Substitutions in a nanobody against a Pantoea XRE family regulator

The target was an XRE family transcriptional regulator from unclassified Pantoea: MDGHTSPARFLAYLLTEHDISETQLCDRCGLDSDIAWAFLAGHLPVTQTLAEQLGTVFHSPGFWLTRQAIWMRARSDADAQAGCDGTPPC

The starting nanobody, numbered sequentially rather than by an antibody scheme, was: EVQLQASGGGLVQAGGSLRLSCAASGSTSNIVYMAWYRQSPGKERELVAKSFGRRTEYADSVKGRFTISNDAAKNTVDLQMNSLKPEDTAVYYCNALLVRVTGSDYSMRGVWGQGTQVTVSS

Modelled complex:
Amino acid sequence: MDGHTSPARFLAYLLTEHDISETQLCDRCGLDSDIAWAFLAGHLPVTQTLAEQLGTVFHSPGFWLTRQAIWMRARSDADAQAGCDGTPPC
Amino acid sequence: EVQLQASGGGLVQAGGSLRLSCAASGSTSNIVYMAWYRQSPGKERELVAKSFGRRTEYADSVKGRFTISNDAAKNTVDLQMNSLKPEDTAVYYCNALLVRVTGSDYSMRGVWGQGTQVTVSS
Repeated sequence: MDGHTSPARFLAYLLTEHDISETQLCDRCGLDSDIAWAFLAGHLPVTQTLAEQLGTVFHSPGFWLTRQAIWMRARSDADAQAGCDGTPPC
Repeated sequence: EVQLQASGGGLVQAGGSLRLSCAASGSTSNIVYMAWYRQSPGKERELVAKSFGRRTEYADSVKGRFTISNDAAKNTVDLQMNSLKPEDTAVYYCNALLVRVTGSDYSMRGVWGQGTQVTVSS
């Protein structure tokens, strides 16, 4: 996966690849189910706490924080190229 | 503050249809999903459907019969209920989950609308 895949889409890919349900994700990572649902819907960024939770099962906390940072840079670059200066839903 | 206004309930015969609508007003930018719950007498409130963007989730008992849809421009979420059964009789509640990033974590809060009665006669 390159830097164009959001952390949420990357997590969805991992769940599919390893045949892990959302319930299993929450149980193994200690996630609140509403947070997991909202994150997978693409609404929430990776926070330090979420990175630590995901990193107990998938890669490391640093991996998730790095993916978030790369994703934010890629979105910022796309917004600048499209001329969308803060206008949703760019 | 977010306020939710639900509408569209009523009495319908089995096999009929109803459409519920819920409009959110106020500071809606932190809403991460909107949902419909229902509660029958003597039972716990249960999730019927929830939605944000293209992501949806349905209770097994309503799959194929109910459709949740959202309109971000109007900050509304609708529930189209088809092939209604007497067991769908309940008070239906609109719900929104609000989430804010606070430092290194999230802060969550649920908001509930007033219930709307749906009665399905046999």

All structures and outcomes here were predicted by computation, and none was measured.

The first candidate changed the nanobody's Ser29 to Gly and Ile31 to Ser in CDR1. Ser29 had grazed target His43, and Ile31 had made a backbone hydrogen bond to it. Predicted engagement fell far below that of the incumbent, the starting design. No reliable complex emerged, though the smaller residues may have loosened the loop.

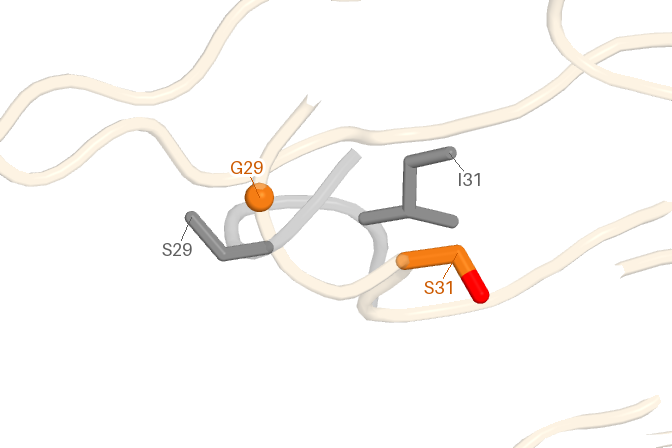
Ser29 to Gly and Ile31 to Ser on the earlier pose, with old side chains gray and new ones orange; target residues, elsewhere blue, are too distant to appear. Dashes in these pictures mark polar contacts in a single prediction; the text counts only contacts that most of the models share.

Next came Phe52 to His and Arg55 to Tyr in CDR2. Phe52 had rested against target Trp37 and His43. Arg55 had formed a salt bridge with target Glu22, hydrogen-bonded to the Trp37 backbone and lain against Trp37, Leu40 and Ala41. The variant was dropped as a far weaker predicted binder. It could not be placed with confidence, plausibly because both a charge pair and a hydrophobic contact had been disturbed.

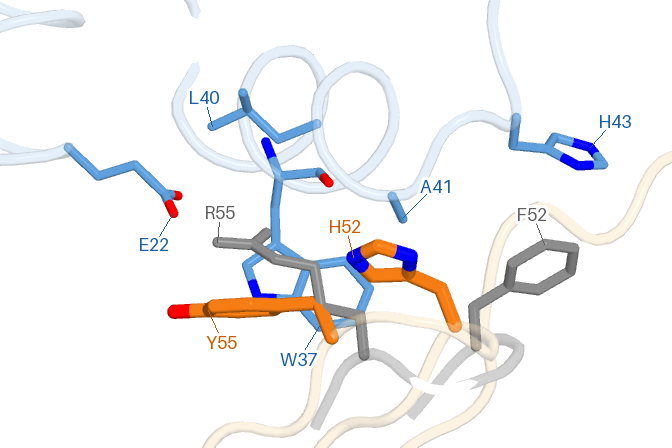
Phe52 to His and Arg55 to Tyr on the earlier pose, with target Glu22, Trp37 and His43.

Arg55 to Tyr was then paired with Ser104 to Lys in CDR3, where serine had touched target Gln48 and made backbone hydrogen bonds with Thr49. The model expected binding to fall steeply. The binding mode was unresolved, but tyrosine could not have supplied arginine's charge.

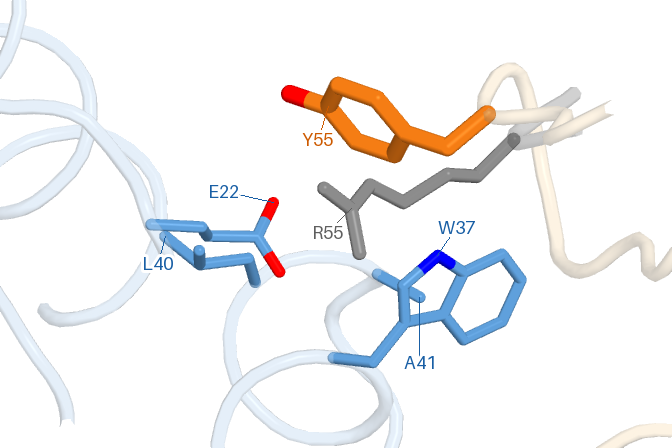
Arg55 to Tyr on the earlier pose, beside target Glu22, Trp37, Leu40 and Ala41.

Another candidate combined Arg55 to Tyr with Val101 to Lys, replacing a CDR3 contact with target Pro45 and Thr47. Predicted engagement was reduced, again without a dependable structure. The shared tyrosine was the natural suspect, although it was never tested alone.

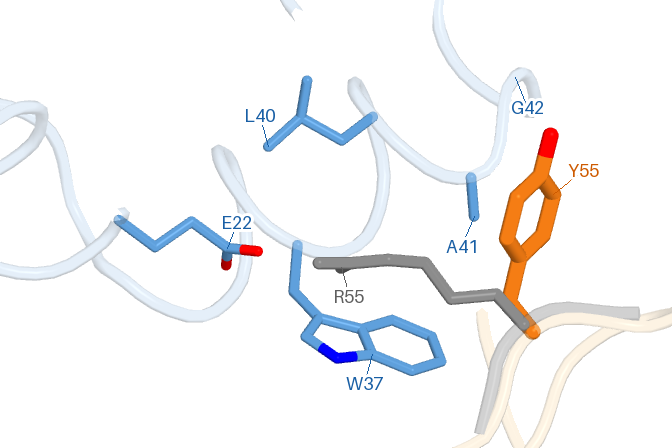
Arg55 to Tyr on the earlier pose, near target Glu22, Trp37, Ala41 and Gly42.

Glu57 to Ile in CDR2 came with Tyr106 to Phe in CDR3. Glu57 had touched and hydrogen-bonded to target Trp37. Tyr106 had nestled among target Ile35, Leu44, Thr47 and Leu50 while hydrogen-bonding to the Pro45 backbone. This variant was set aside, being predicted to bind worse. Its placement was uncertain, but neither new side chain could make those hydrogen bonds, which may explain the loss.

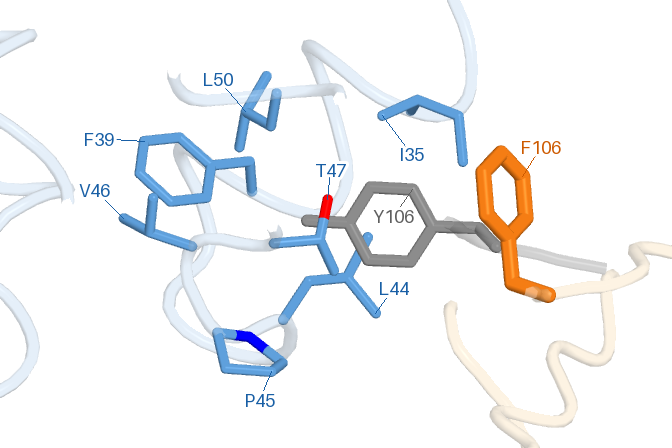
Tyr106 to Phe on the earlier pose, among target Ile35, Leu44, Pro45, Thr47 and Leu50.

Tyr33 to Gln in CDR1 accompanied Thr56 to Arg in CDR2. Tyr33 had leaned on target Asp34 and Trp37, hydrogen-bonding to the aspartate, whereas Thr56 had only brushed Trp37. Binding was expected to drop sharply. No convincing complex was found; the loss of nonpolar surface beside Trp37 was one possible cause.

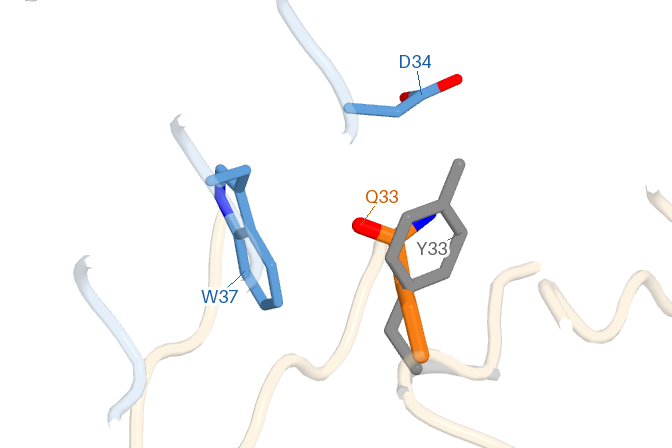
Tyr33 to Gln on the earlier pose, with target Asp34 and Trp37.

The next candidate changed Glu57 to Lys, beside target Trp37, and Met108 to Lys in CDR3, where methionine had lain against target Asp32 and Ile35. Predicted engagement improved, and this became the incumbent. Lys57 only skimmed Trp37, but Lys108 formed salt bridges with target Asp32 and Asp34. Added positive charge probably suited this acidic surface, though the two lysines' contributions could not be separated.

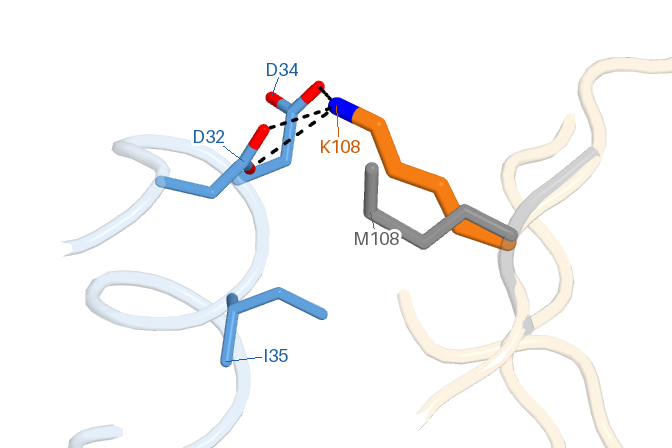
Met108 to Lys, with target Asp32, Asp34 and Ile35.

With both lysines carried forward, Arg55 to Trp was tried with Val99 to Met. The arginine had paired with target Glu22, and the CDR3 valine had touched target Ile35 and Leu44. The variant was discarded, with much poorer predicted binding. It had no trustworthy pose, leaving lost charge and added bulk as possible explanations.

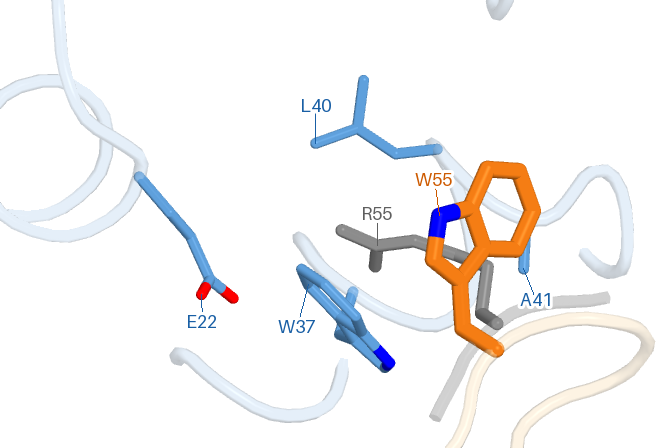
Arg55 to Trp, with target Glu22, Trp37, Leu40 and Ala41.

Val32 to Gln and Tyr33 to Asp altered neighbors in CDR1. Val32 had contacted target Ala38 and His43, and Tyr33 target Asp34 and Trp37. The model expected a large fall in binding. It settled on no clear arrangement, but a carboxylate so near Asp34 would probably have been repelled.

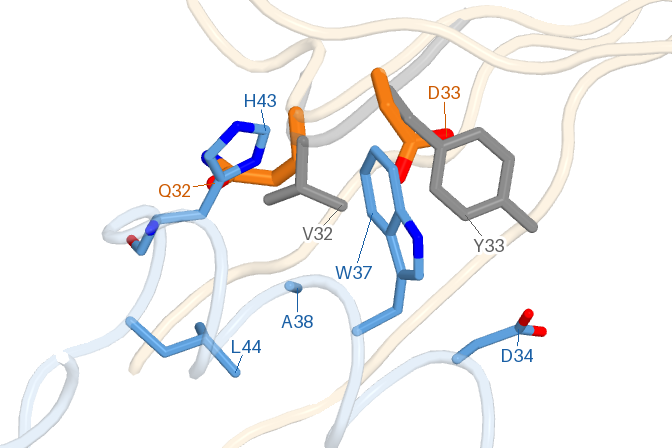
Val32 to Gln and Tyr33 to Asp, with target Asp34, Trp37, Ala38 and His43.

Tyr33 to Leu and Phe52 to Leu replaced two aromatic rings that had met target Trp37. Predicted engagement was comparable to that of the incumbent, which stayed. Leu33 still touched target Asp34 and Trp37 without the hydrogen bond, and Leu52 kept Trp37 and His43 while adding Ala38 and Ala41. Arg55 lost target Leu40, and Ser104 a hydrogen bond to target Thr47. Apparently neither ring was essential.

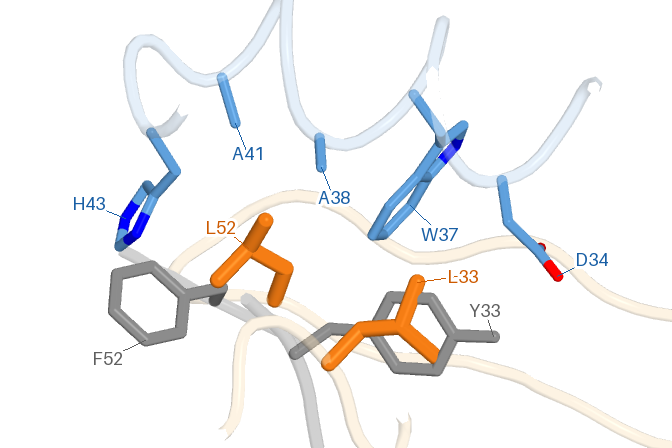
Tyr33 to Leu and Phe52 to Leu, with target Asp34, Trp37, Ala38, Ala41 and His43.

Lys50 to Tyr and Arg55 to Ile exchanged two CDR2 residues that had contacted target Trp37 and formed salt bridges with Asp34 and Glu22, respectively. The variant was rejected, as it was predicted to bind far worse. Tyr50 retained only Trp37, Ile55 made no lasting contact, and the nanobody's Tyr33 and Phe52 lost packing too. Removing both charges may have unseated this side of the interface.

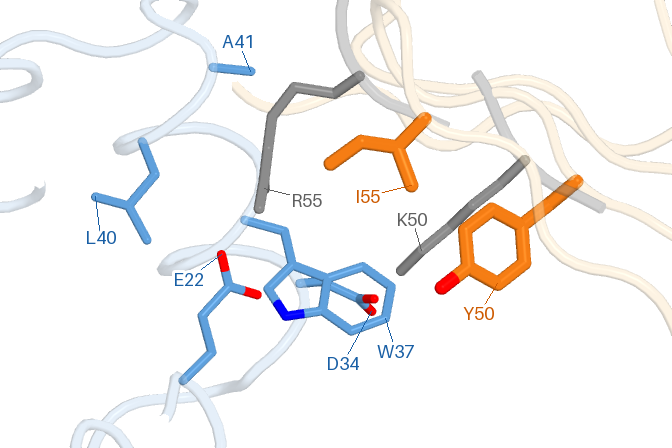
Lys50 to Tyr and Arg55 to Ile, with target Glu22, Asp34 and Trp37.

Tyr33 to Phe, beside target Asp34 and Trp37, was joined by Asp105 to Leu at a CDR3 position touching target Thr49. For this pair, binding was expected to fall. Both residues kept their packing partners and Lys108 gained packing against target Asp32, but the hydrogen bond from position 33 disappeared. That alone was a poor explanation, since the double leucine candidate had tolerated the same loss.

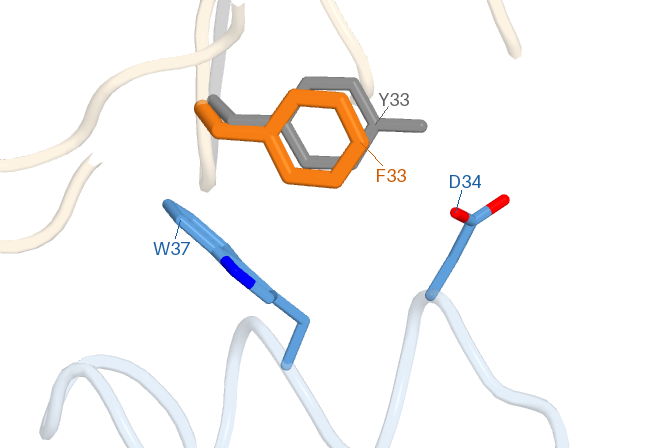
Tyr33 to Phe, with target Asp34 and Trp37.

Within CDR3, Leu97 to Phe was combined with Tyr106 to Thr. Leu97 had abutted target Asp34, and Tyr106 had covered the patch around target Ile35, Leu44 and Leu50. Predicted engagement was greatly reduced. No reliable contacts could be read, but threonine was probably too short for that patch, and phenylalanine may have crowded its neighbors.

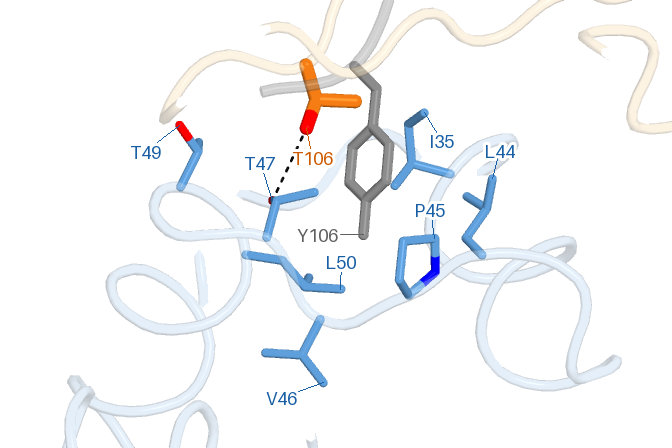
Tyr106 to Thr, with target Ile35, Leu44, Pro45 and Leu50.

Arg55 to His and Val99 to Gln revisited the salt bridge to target Glu22 and the contact with target Ile35 and Leu44. This variant was dropped for much weaker predicted binding. Its position remained undefined. Histidine, shorter and mostly neutral, was presumably a poor stand-in for arginine, while glutamine brought polarity to a hydrophobic site.

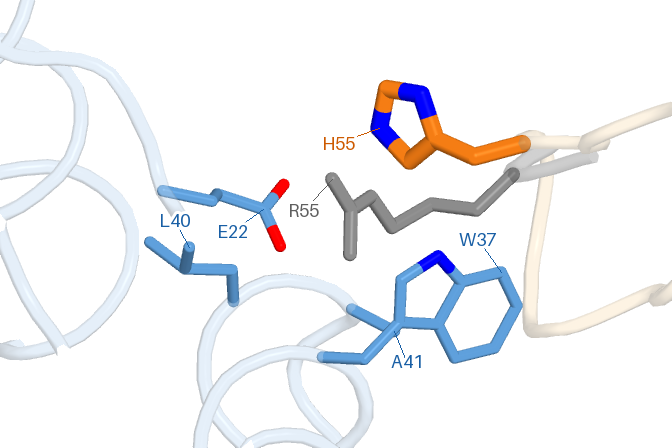
Arg55 to His on the earlier pose, with target Glu22, Trp37, Leu40 and Ala41.

Leu97 to Pro, next to target Asp34, came with Ser104 to Asn, where serine had made backbone hydrogen bonds with target Thr47, Gln48 and Thr49. The model expected binding to hold, and the incumbent remained. Asn104 preserved those bonds, probably because they depended little on the side chain. Pro97 scarcely reached Asp34, Lys50 lost its salt bridge and Val101 lost Thr47, while Lys108 gained packing against target Asp32. The contacts did not explain why these losses cost so little.

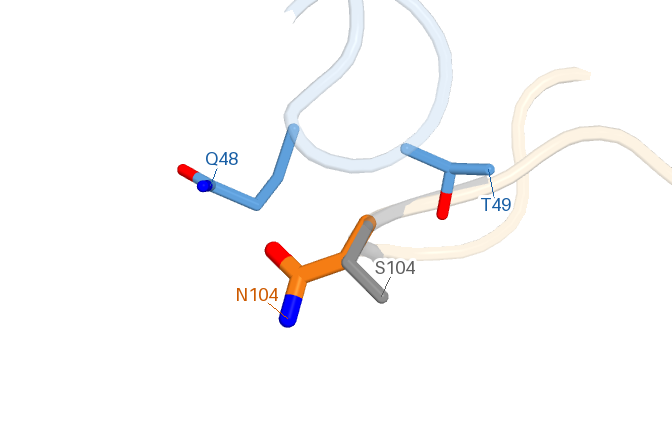
Ser104 to Asn, with target Gln48 and Thr49.

Val32 to Tyr and Phe52 to Arg followed. Both old residues had touched target His43, with valine also meeting Ala38 and phenylalanine Trp37. Predicted engagement declined. Tyr32 added target Leu44 and a hydrogen bond to the His43 backbone, while Arg52 met Trp37 and Ala41 but lost His43, and Tyr33 lost its packing against target Asp34. The new contacts perhaps failed to offset placing a charge in a largely nonpolar site.

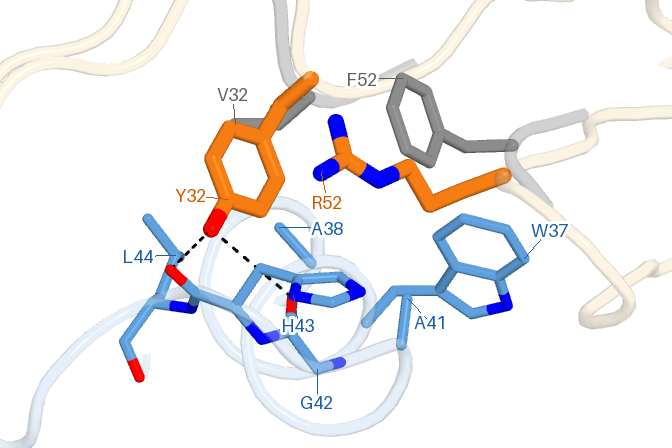
Val32 to Tyr and Phe52 to Arg, with target Trp37, Ala38, Ala41, His43 and Leu44.

Tyr33 to Ile and Phe52 to Ile again replaced the rings against target Trp37. The variant was kept as the new incumbent, being predicted to bind better. Ile33 touched target Asp34 and Trp37, and Ile52 touched Trp37, Ala38, Ala41 and His43. Lys108 gained packing against target Asp32, while the nanobody's Val32, Arg55 and Ser104 shed contacts. The leucines had met the same partners without benefit, so the difference may have lain in isoleucine's beta-branched shape, which suits beta strands.

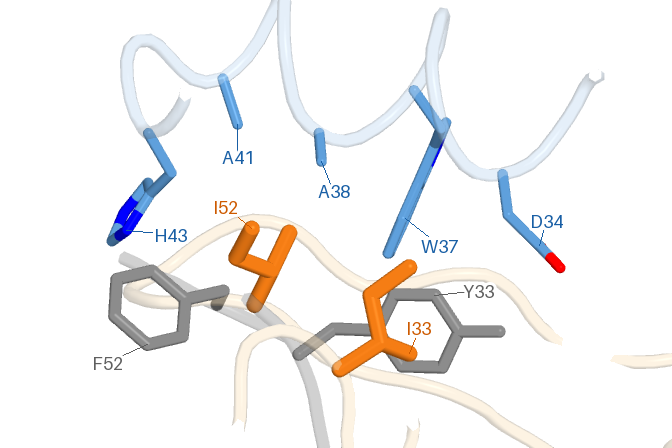
Tyr33 to Ile and Phe52 to Ile, with target Asp34, Trp37, Ala38, Ala41 and His43.

On that background, Gly103 to Pro and Gly110 to Tyr changed two CDR3 residues that had made no persistent target contact. Binding was expected to rise, and both substitutions were retained. Pro103 made a main-chain hydrogen bond with the backbone of target Gln48, and Tyr110 hydrogen-bonded to target Asp34. Arg55 traded its bonds to target Glu22 and the Trp37 backbone for one to the Leu40 backbone, and Lys108 replaced Val99 against target Ile35. The new bonds and a stiffer loop may both have helped.

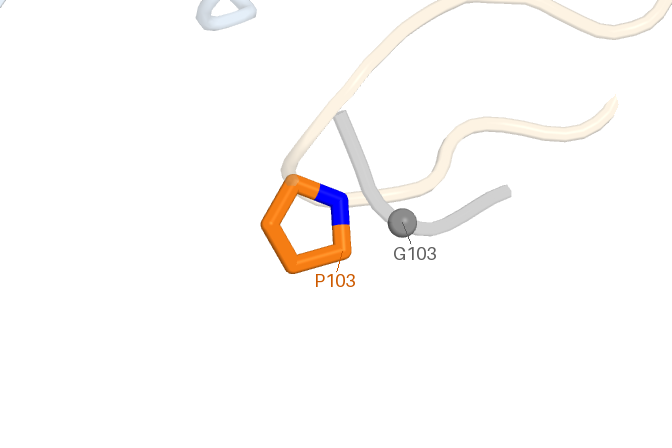
Gly103 to Pro, with no target residue near enough to be drawn.

That candidate was the best overall, predicted to bind far better than the start: EVQLQASGGGLVQAGGSLRLSCAASGSTSNIVIMAWYRQSPGKERELVAKSIGRRTKYADSVKGRFTISNDAAKNTVDLQMNSLKPEDTAVYYCNALLVRVTPSDYSKRYVWGQGTQVTVSS

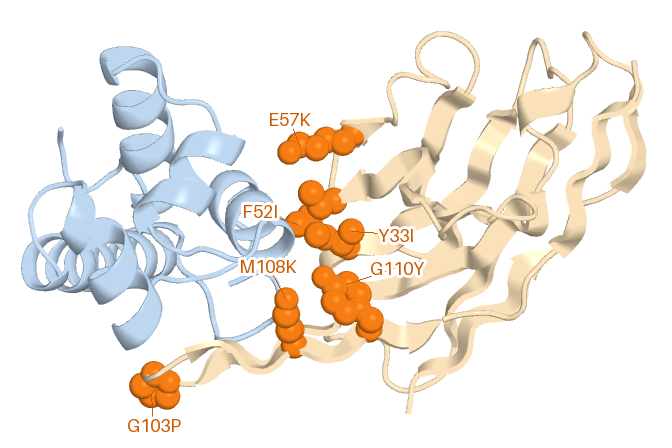
The final complex, with the target pale blue, the nanobody pale orange and side chains differing from the start as orange spheres.

The final design carried Ile33, Ile52, Lys57, Pro103, Lys108 and Tyr110 in a confidently modelled interface. Around target Trp37, the predictions favored branched hydrophobic residues at nanobody positions 33 and 52, with Arg55 alongside. They also favored positive charge opposite the target's acids: in the final structure Lys50 paired with Asp34, Lys57 with Glu22 and Lys108 with Asp32. In CDR3 they favored Tyr106 over the target's Ile35, Leu44 and Leu50 patch, valines at 99 and 101, backbone hydrogen bonds from positions 103 and 104 to target Gln48 and Thr49, and Tyr110 reaching target Asp34.

The predictions argued most consistently against replacing the nanobody's Arg55, and also against replacing Tyr106 or putting glutamine or aspartate at 33 and histidine or arginine at 52. Because every substitution came with a partner, each of these single-position preferences remained an inference.